Engineer: The target is the archaeal ribonuclease VapC.

Target sequence: MRVFLDSNVLLKYLAGMEEARSVVERVERGEWTGYINDVVVSEVVYGYLRLALAAPRHRIRSLVASRREEVGRLLMHDVYPLLSRLQLLPTCVGPEPVIRLAMKYGLLPNDAIIAATCRRHGIGVIATFDDDFRRVPWLKVVP

Starting minibinder: MLDEDSKKEARRILNEAGNKNPDKIVDEVFNMVEEAAKEGEDETLAIHMYLRLLERAVKKKKQ

Predicted structure:
């Protein structure tokens, strides 16, 4: 089954949370083919760094620069192995579909880009803990 | 508020690493959880993430 994986699933998996572990294990054993796009890559990388650096949002930019070797080691060791097991879809969906989906279904920009990616690539299933995707009738939300 | 099960897990991690005064480090970890929650992070996600990061940190120091 072809499933798009939202960033909150991947972040919870990196945190060792059981509800996300069951989703990722289906991908690992080949039951599901797991897809992501560049929005998910960005959100997982940033979300992990915010917690791992234990710093307020306004300090992250300077810490990424001043501690770039540590940041690189964290991301390559802790995040990249997970992301490398997933299929990266081109995000090239254009601004008009994104804006129209955001308006039609009440989605924030990143969620609208994710929905547009799913539609462009014919993916009808999304793994997420975000209830906002339930407003999109052509996406099935799992679990 | 942070629950006692999460604090017990943090103490277990530190005791297995040979730390003789874990309560200070436990307090620091759960202060970071509270700060993350003030910044809008999911508190449960933050608790689980910081416990996992603590376990990795103590594993490195033993080597």
């Amino acid at each position: 089954m072809r499933v798009f994986l939202d960033s909150n699933v991947l972040l919870k998996y990196l945190a060792g949370m059981e509800e996300a572990r069951s989703v990722v294990e289906r991908v690992e054993r080949g039951e599901w083919t797991g897809y992501i796009n560049d929005v998910v890559v960005s959100e997982v990388v940033y979300g992990y760094l915010r917690l791992a650096l234990a710093a307020p949002r306004h300090r992250i930019r300077s810490l990424v620069a001043s501690r770039r070797e540590e940041v690189g080691r964290l991301l390559m060791h802790d995040v990249y192995p997970l992301l490398s097991r997933l299929q990266l879809l081109p995000t090239c969906v254009g601004p008009e579909p994104v804006i129209r989906l955001a308006m039609k279904y009440g989605l924030l920009p990143n969620d609208a880009i994710i929905a547009a990616t799913c539609r462009r690539h014919g993916i009808g299933v999304i793994a997420t803990f975000d209830d906002d995707f339930r407003r999109v009738p052509w996406l099935k939300v799992v679990p | 508020m942070l629950d006692e099960d999460s604090k017990k897990e943090a103490r277990r991690i530190l005791n297995e690493a040979g730390n003789k005064n874990p309560d200070k480090i436990v307090d620091e970890v759960f202060n970071m959880v509270e700060e993350a929650a003030k910044e809008g992070e999911d508190e449960t996600l933050a608790i689980h993430m910081y416990l996992r990061l603590l376990e990795r940190a103590v594993k490195k120091k033993k080597q």

Analyst: All structures and binding effects here are computed, not measured, and may be mistaken.

Engineer: What do the binder mutations p.Glu41Gln and p.Leu45Gly do?

Analyst: The design is predicted to bind more weakly than the start, which remains the running best. The binder's loop residue Glu41 forms a salt bridge with target Arg50, and its Leu45, in helix 3, rests against target Leu11, Lys12 and Leu51. The new contacts are uncertain, but glutamine removes a charge, while glycine removes a nonpolar side chain and may loosen the helix.

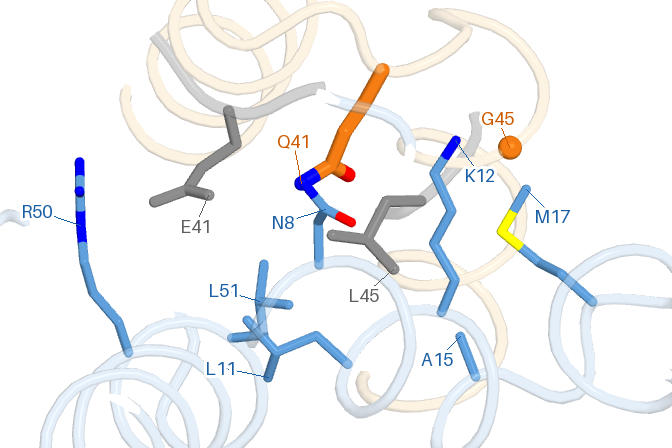
The p.Leu45Gly and p.Glu41Gln sites, with old side chains gray, new ones orange, and target residues, including Leu11, Lys12, Arg50 and Leu51, blue. Throughout, dashed lines are the polar contacts of just the one model drawn; some don't hold up in repeat predictions, and the text doesn't count them.

Engineer: What about p.Glu41Trp, p.Tyr50Leu, p.Leu53Ile and p.Arg56Trp?

Analyst: Computed binding goes down. In the running best, binder Tyr50 hydrogen-bonds to the backbone of target Leu51, binder Leu53 touches target Ala52, and binder Arg56 pairs with target Asp78. The variant has no reliable placement. Losing polar links while adding two bulky rings may be responsible.

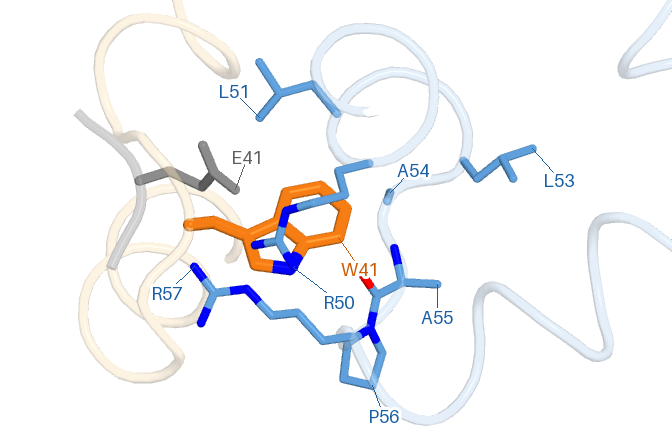
p.Glu41Trp laid onto the earlier pose, near target Arg50, Leu51 and Arg57.

Engineer: And p.Glu39Trp, p.Leu45Glu, p.Met49Arg and p.Arg56Met?

Analyst: They are predicted to impair binding. The binder's Met49 normally nestles among target Leu14, Ala15, Tyr48 and Leu51, while its Glu39, in helix 2, meets target Pro56 and Arg57. No clear complex emerges, but charges at binder positions 45 and 49 probably suit their largely nonpolar patch poorly.

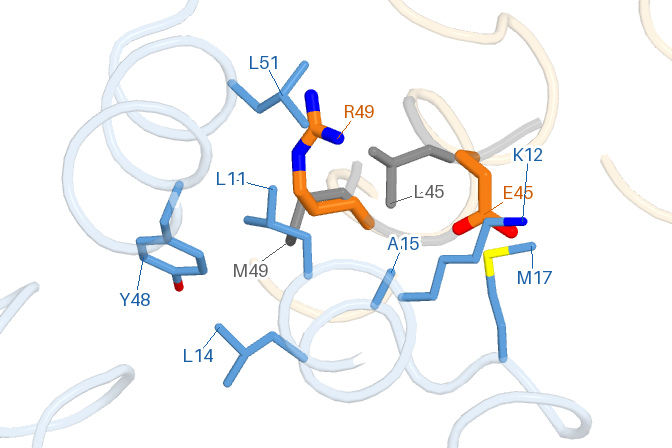
p.Met49Arg and p.Leu45Glu overlaid on the earlier pose, with target Leu11, Leu14, Tyr48 and Leu51.

Engineer: How do p.Glu39Met, p.Glu41Gln, p.Met49Ala and p.Tyr50Glu fare?

Analyst: This design is less likely to bind, by the model, and its position on the target is unresolved. Alanine would leave much of binder Met49's space empty, and glutamate would replace the ring lying against target Leu51 with a charge. The other two mutations could also contribute.

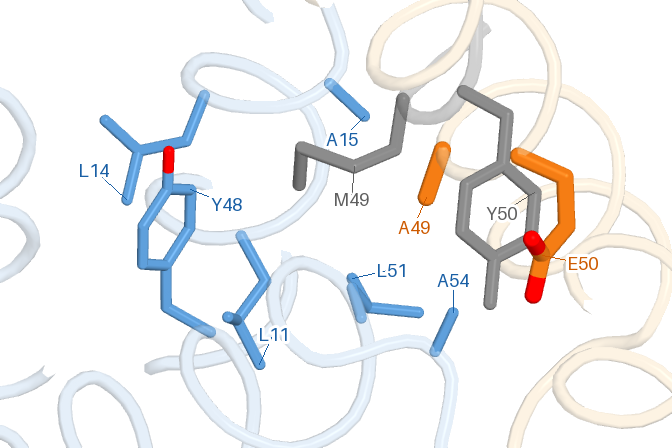
p.Met49Ala and p.Tyr50Glu beside target Leu14, Ala15, Tyr48 and Leu51.

Engineer: What happens with p.Asp42Trp, p.His48Leu, p.Tyr50Trp and p.Leu53Ile?

Analyst: The combination is predicted to be harmful. The binder's loop residue Asp42 only grazes target Lys12, and its His48 lies against target Ala15 and Met17. Without a dependable structure the cause is unclear, though added hydrophobicity is evidently not enough.

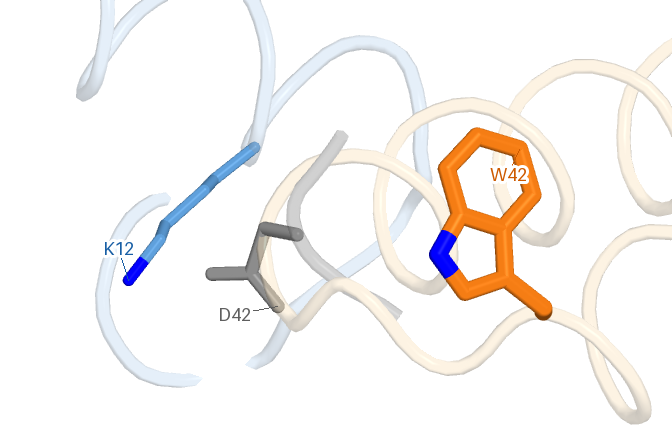
p.Asp42Trp laid onto the earlier pose, next to target Lys12.

Engineer: What about p.Glu41Val with p.Tyr50Thr?

Analyst: Computed binding falls relative to the start. Valine cannot keep the salt bridge to target Arg50, and threonine is probably too short to reach target Leu51 as tyrosine does. The model offers no firm new contacts, and this pair alone cannot separate the two effects.

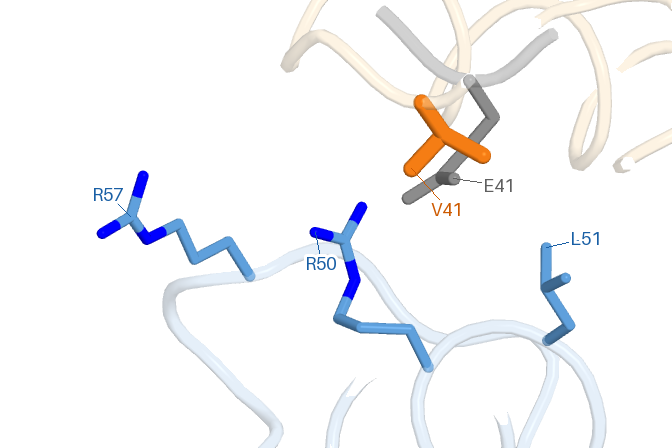
p.Glu41Val with target Arg50, Leu51 and Arg57.

Engineer: And p.Glu41Lys, p.Met49Glu, p.Tyr50Ile and p.Arg52Phe?

Analyst: The design is predicted to bind more weakly. Binder Arg52 lies over target Ala15 and Gly16 and donates a hydrogen bond to the backbone of target Leu14, which phenylalanine's side chain cannot do. The new arrangement is uncertain, but lysine may also repel target Arg50, and glutamate would be costly to bury in the methionine's place.

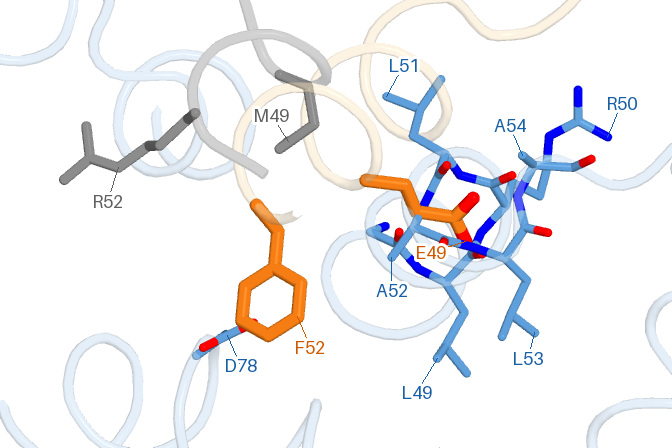
p.Met49Glu and p.Arg52Phe superimposed on the earlier pose, with target Tyr48, Leu51, Ala52 and Asp78.

Engineer: What do p.Glu41Met and p.Arg56Glu do?

Analyst: They are predicted to be harmless but bring no gain, so the start stays the running best. Methionine lies against target Arg50 and Leu51 without the salt bridge, and the new glutamate has no lasting partner. Binder Glu39 gains packing against target Arg57, while binder Leu45 loses touch with target Leu51. Neither of the replaced salt bridges appears essential.

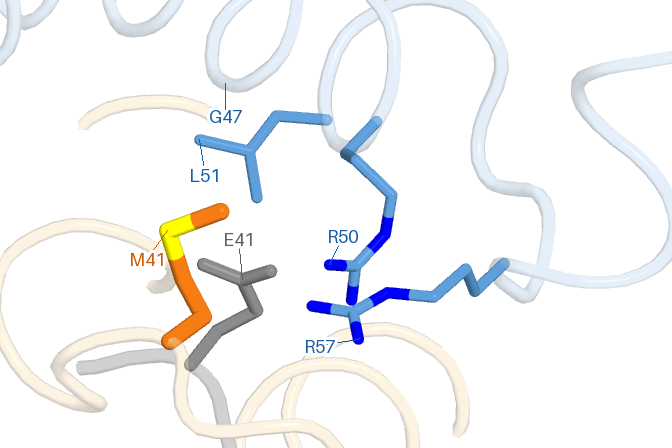
p.Glu41Met among target Gly47, Arg50, Leu51 and Arg57.

Engineer: How about p.His48Asn and p.Tyr50Leu?

Analyst: Together they are predicted to impair binding, and no trustworthy pose results. Both remove rings from helix 3, one facing target Ala15 and Met17, the other target Leu51. Every design so far that replaces binder Tyr50 fares worse, suggesting that it supports the starting interface, although it never changes alone.

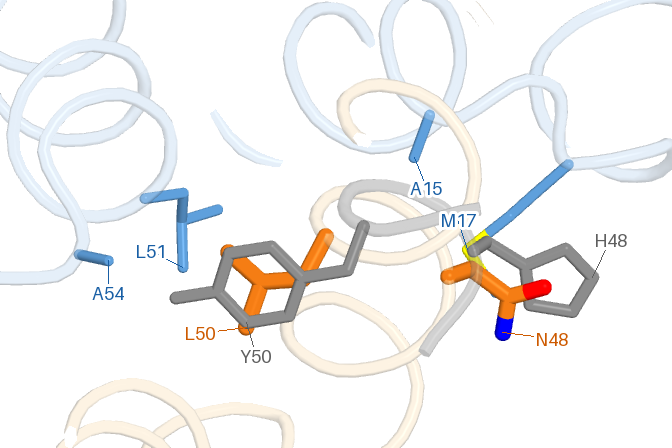
p.His48Asn and p.Tyr50Leu with target Ala15, Met17, Leu51 and Ala54.

Engineer: And p.Glu41Lys, p.Ala46Gln, p.Arg52Phe and p.Arg56Leu?

Analyst: Binding becomes less likely, by the model. Replacing the arginines forfeits polar links to target Asp78 and the backbone of target Leu14. Glutamine might crowd the spot where binder Ala46 just brushes target Leu51, but the complex is too uncertain to tell.

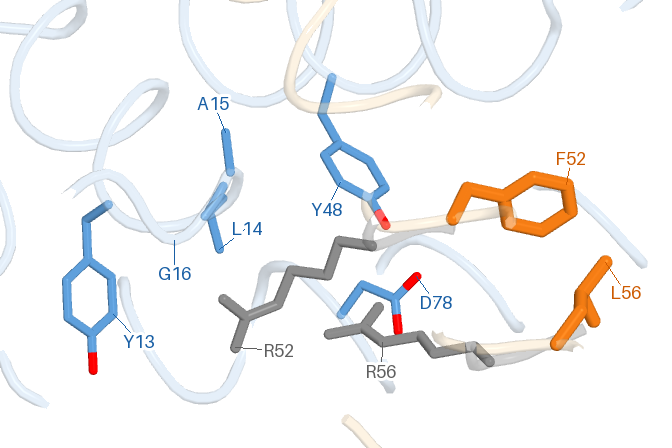
p.Arg52Phe and p.Arg56Leu laid onto the earlier pose, near target Leu14, Ala15, Gly16 and Asp78.

Engineer: What about p.Met32Asn, p.Ala36Met, p.Thr44Lys and p.Arg52His?

Analyst: This design is predicted to bind more tightly and becomes the running best. In helix 2, binder Ala36 hardly reaches target Leu51, whereas methionine spreads across target Arg50, Leu51, Ala54, Ala55 and Pro56. Binder Asn32 keeps the contact with target Ala54 and adds Pro56. Nearby, binder Glu35 now touches target Pro56 and hydrogen-bonds to target His58, and binder Glu39 settles against target Arg57.

Helix 3 gives up some contacts. Its Lys44 loses threonine's faint touch on target Met17, and its His52 still covers target Ala15 and Gly16 but lacks the bond to Leu14. Binder His48 leaves target Ala15, and binder Tyr50 leaves target Leu51. Fuller packing by helix 2 plausibly outweighs these losses, though no mutation is isolated.

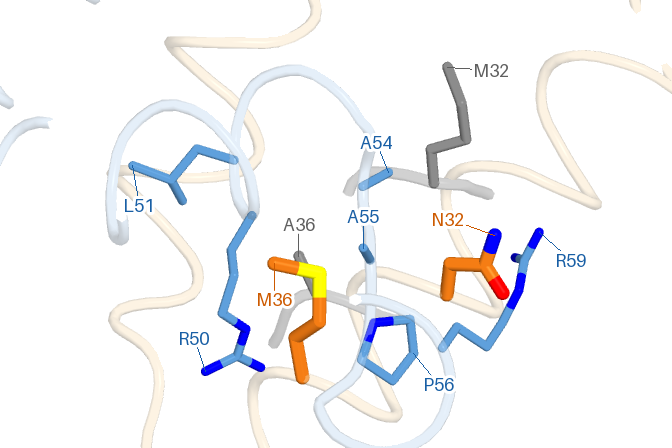
p.Ala36Met and p.Met32Asn with target Arg50, Leu51, Ala54, Ala55 and Pro56.

Engineer: From there, what do p.Glu39Arg, p.Glu41Gln, p.Met49Phe and p.Arg56Asn do?

Analyst: Computed binding drops sharply. In the running best, binder Glu39 and Glu41 both pair with target Arg50, so this removes both acids and brings in a like charge. The bridge to target Asp78 goes too. With no settled pose, it is only a guess that rigid phenylalanine also fits the methionine's niche badly.

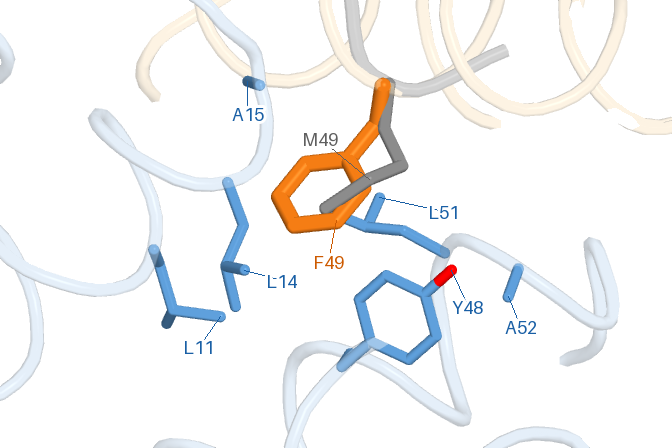
p.Met49Phe among target Leu14, Ala15, Tyr48 and Leu51.

Engineer: And p.Asp3Arg with p.His48Ala?

Analyst: The pair is predicted to improve binding and is carried forward. Binder position 3, in helix 1, has no lasting target contact either way, and binder Ala48 touches target Met17 just as histidine does. The contacts do not explain the gain. Alanine's preference for helices or the shift in overall charge may help.

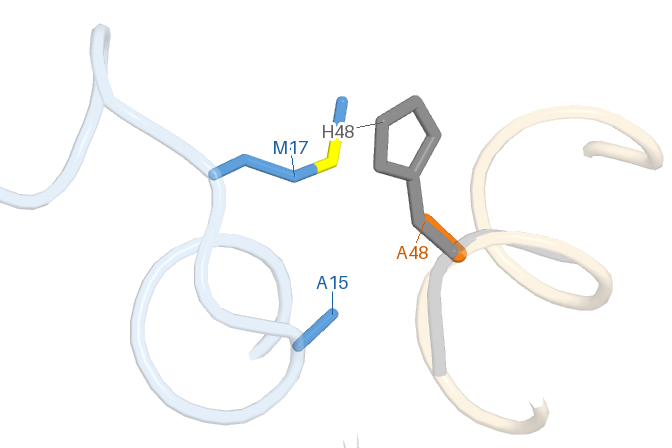
p.His48Ala beside target Ala15 and Met17.

Engineer: How do p.Asn32Asp, p.Glu41His, p.Ala46Ile and p.Leu53Tyr fare?

Analyst: The design is predicted to bind far more weakly. In the running best, binder Asn32 hydrogen-bonds to the backbone of target Ala54, and aspartate lacks its donor group. Isoleucine and tyrosine add bulk near target Leu51 and Ala52, respectively. Any of these could matter, but the model cannot place the variant reliably.

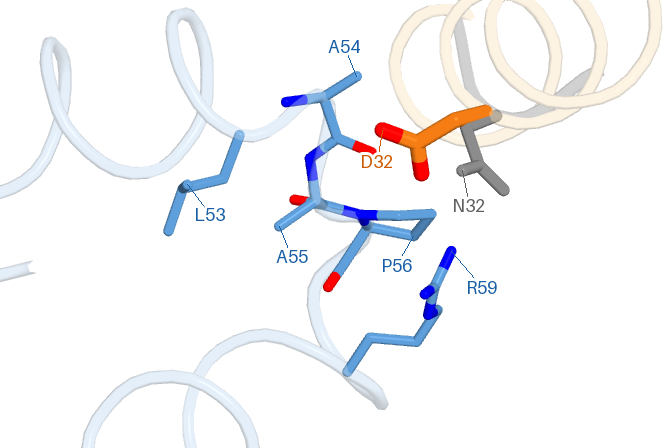
p.Asn32Asp overlaid on the earlier pose, near target Ala54, Pro56 and Arg59.

Engineer: What about p.Asp5Ser, p.Lys8Arg, p.His52Arg and p.Arg56Thr?

Analyst: They are predicted to be harmful. The two helix 1 positions stay clear of the target. Restored binder Arg52 regains its hydrogen bond to target Leu14, while binder Thr56 loses the bridge to target Asp78. That loss may contribute, but an earlier design tolerates it, so the contacts give no complete explanation.

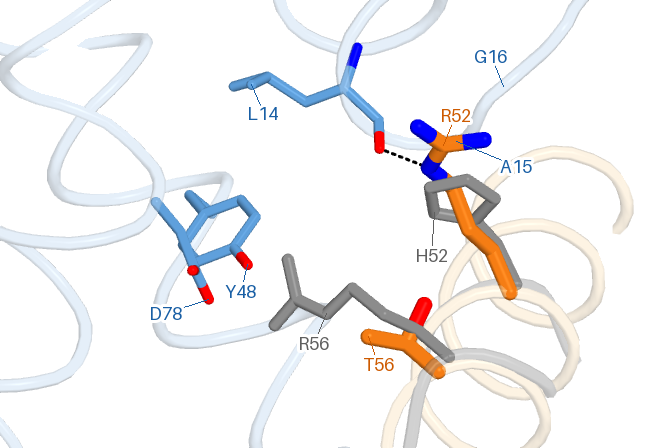
p.His52Arg and p.Arg56Thr with target Leu14, Ala15, Gly16 and Asp78.

Engineer: And p.Asn32Gln, p.Glu41Met, p.Ala48Pro and p.Leu53Tyr?

Analyst: This design is much less likely to bind, by the model, and its contacts are undetermined. Proline probably distorts helix 3 where it meets target Met17. The longer glutamine may also miss the hydrogen bond to target Ala54, and tyrosine may crowd target Ala52.

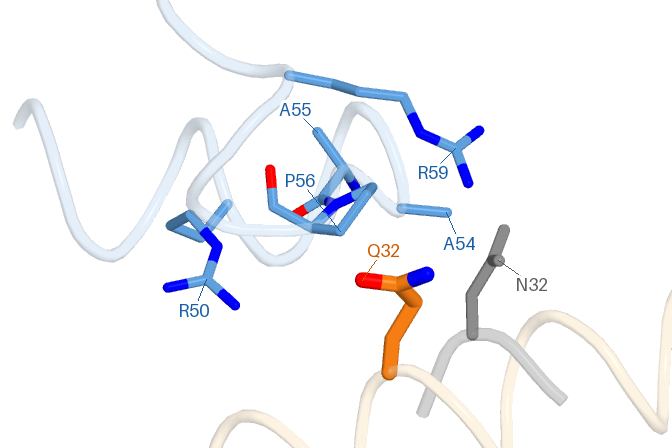
p.Asn32Gln near target Ala54, Ala55 and Pro56.

Engineer: What happens with p.Glu39Arg and p.Leu45Glu?

Analyst: They are predicted to impair binding severely. No convincing complex forms, but the old contacts suggest two problems. Arginine replaces an acid paired with target Arg50 and lying against target Arg57, and glutamate puts a charge against target Leu11 and Leu51.

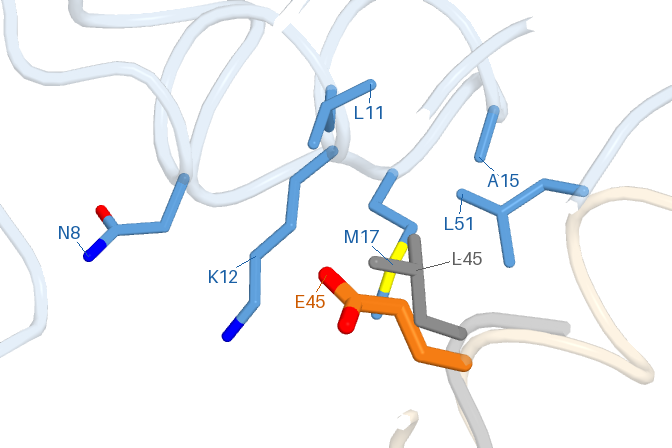
p.Leu45Glu laid onto the earlier pose, with target Leu11, Lys12 and Leu51.

Engineer: How about p.Lys8Arg, p.Asn19Ala, p.Glu41Val and p.Glu55Arg?

Analyst: Computed binding goes up, making this the running best. Binder Val41 gives up the salt bridge and only skims target Arg50 and Leu51, and the other three positions have no stable target contact before or after. The contacts therefore leave the gain unexplained. The same valine appears earlier in a losing design, so context seems to matter: here binder Tyr50 is retained, and binder Met36 and Glu39 already engage target Arg50.

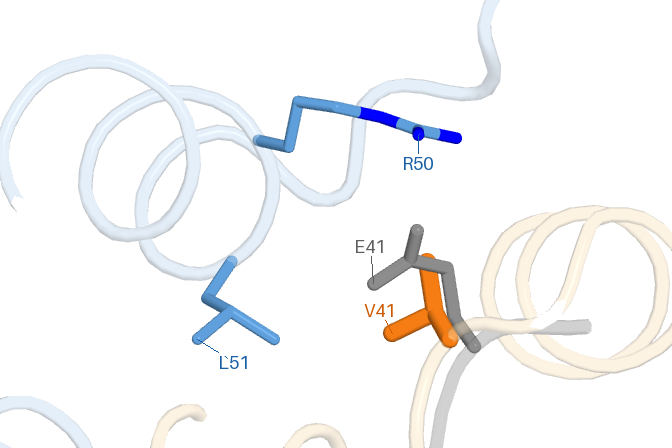
p.Glu41Val beside target Arg50 and Leu51.

Engineer: And p.Asn31Gly with p.Arg55Lys?

Analyst: Computed binding is about unchanged, and the running best stands. Neither binder position, in helices 2 and 3 respectively, holds a contact with the target before or after, which fits the neutral result.

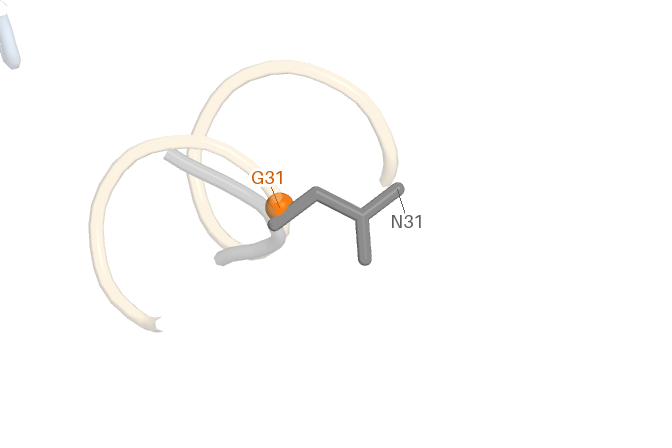
p.Asn31Gly, with no target residue close enough to draw.

Engineer: Which design is best overall?

Analyst: It carries p.Asp3Arg, p.Lys8Arg, p.Asn19Ala, p.Met32Asn, p.Ala36Met, p.Glu41Val, p.Thr44Lys, p.His48Ala, p.Arg52His and p.Glu55Arg. It is predicted to bind far more tightly than the start, with a confidently modelled interface.

Final sequence: MLREDSKREARRILNEAGAKNPDKIVDEVFNNVEEMAKEGVDEKLAIAMYLHLLRRAVKKKKQ

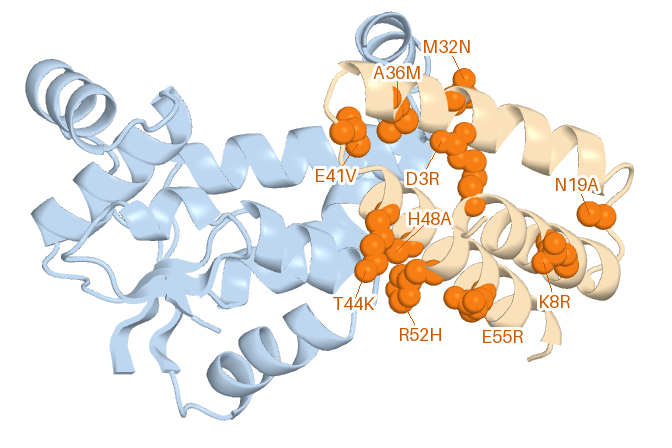
The whole final complex, with the target pale blue, the binder pale orange and side chains that differ from the start as orange spheres.

Engineer: What does this target want from a binder?

Analyst: The predictions favor nonpolar side chains gathered around target Leu51. Binder Met36 reaches from there to target Ala54, Ala55 and Pro56, binder Leu45 and Met49 cover target Leu11, Leu14, Ala15 and Tyr48, and binder Leu53 meets target Ala52.

Around that center, they favor an acid at binder position 39 for target Arg50 and Arg57, asparagine at 32 for the backbone of target Ala54, and glutamate at 35 for target His58. Binder Ala48 and His52 suffice along target Ala15, Gly16 and Met17. Binder Arg56 pairs with target Asp78 and seems worth keeping, though not essential, while the salt bridge from binder position 41 is dispensable.

The predictions disfavor designs with charges at binder positions 45 or 49, much smaller residues there, arginine at 39, tyrosine at 53 or proline within helix 3. Because the mutations always come in groups, each of these preferences is an inference.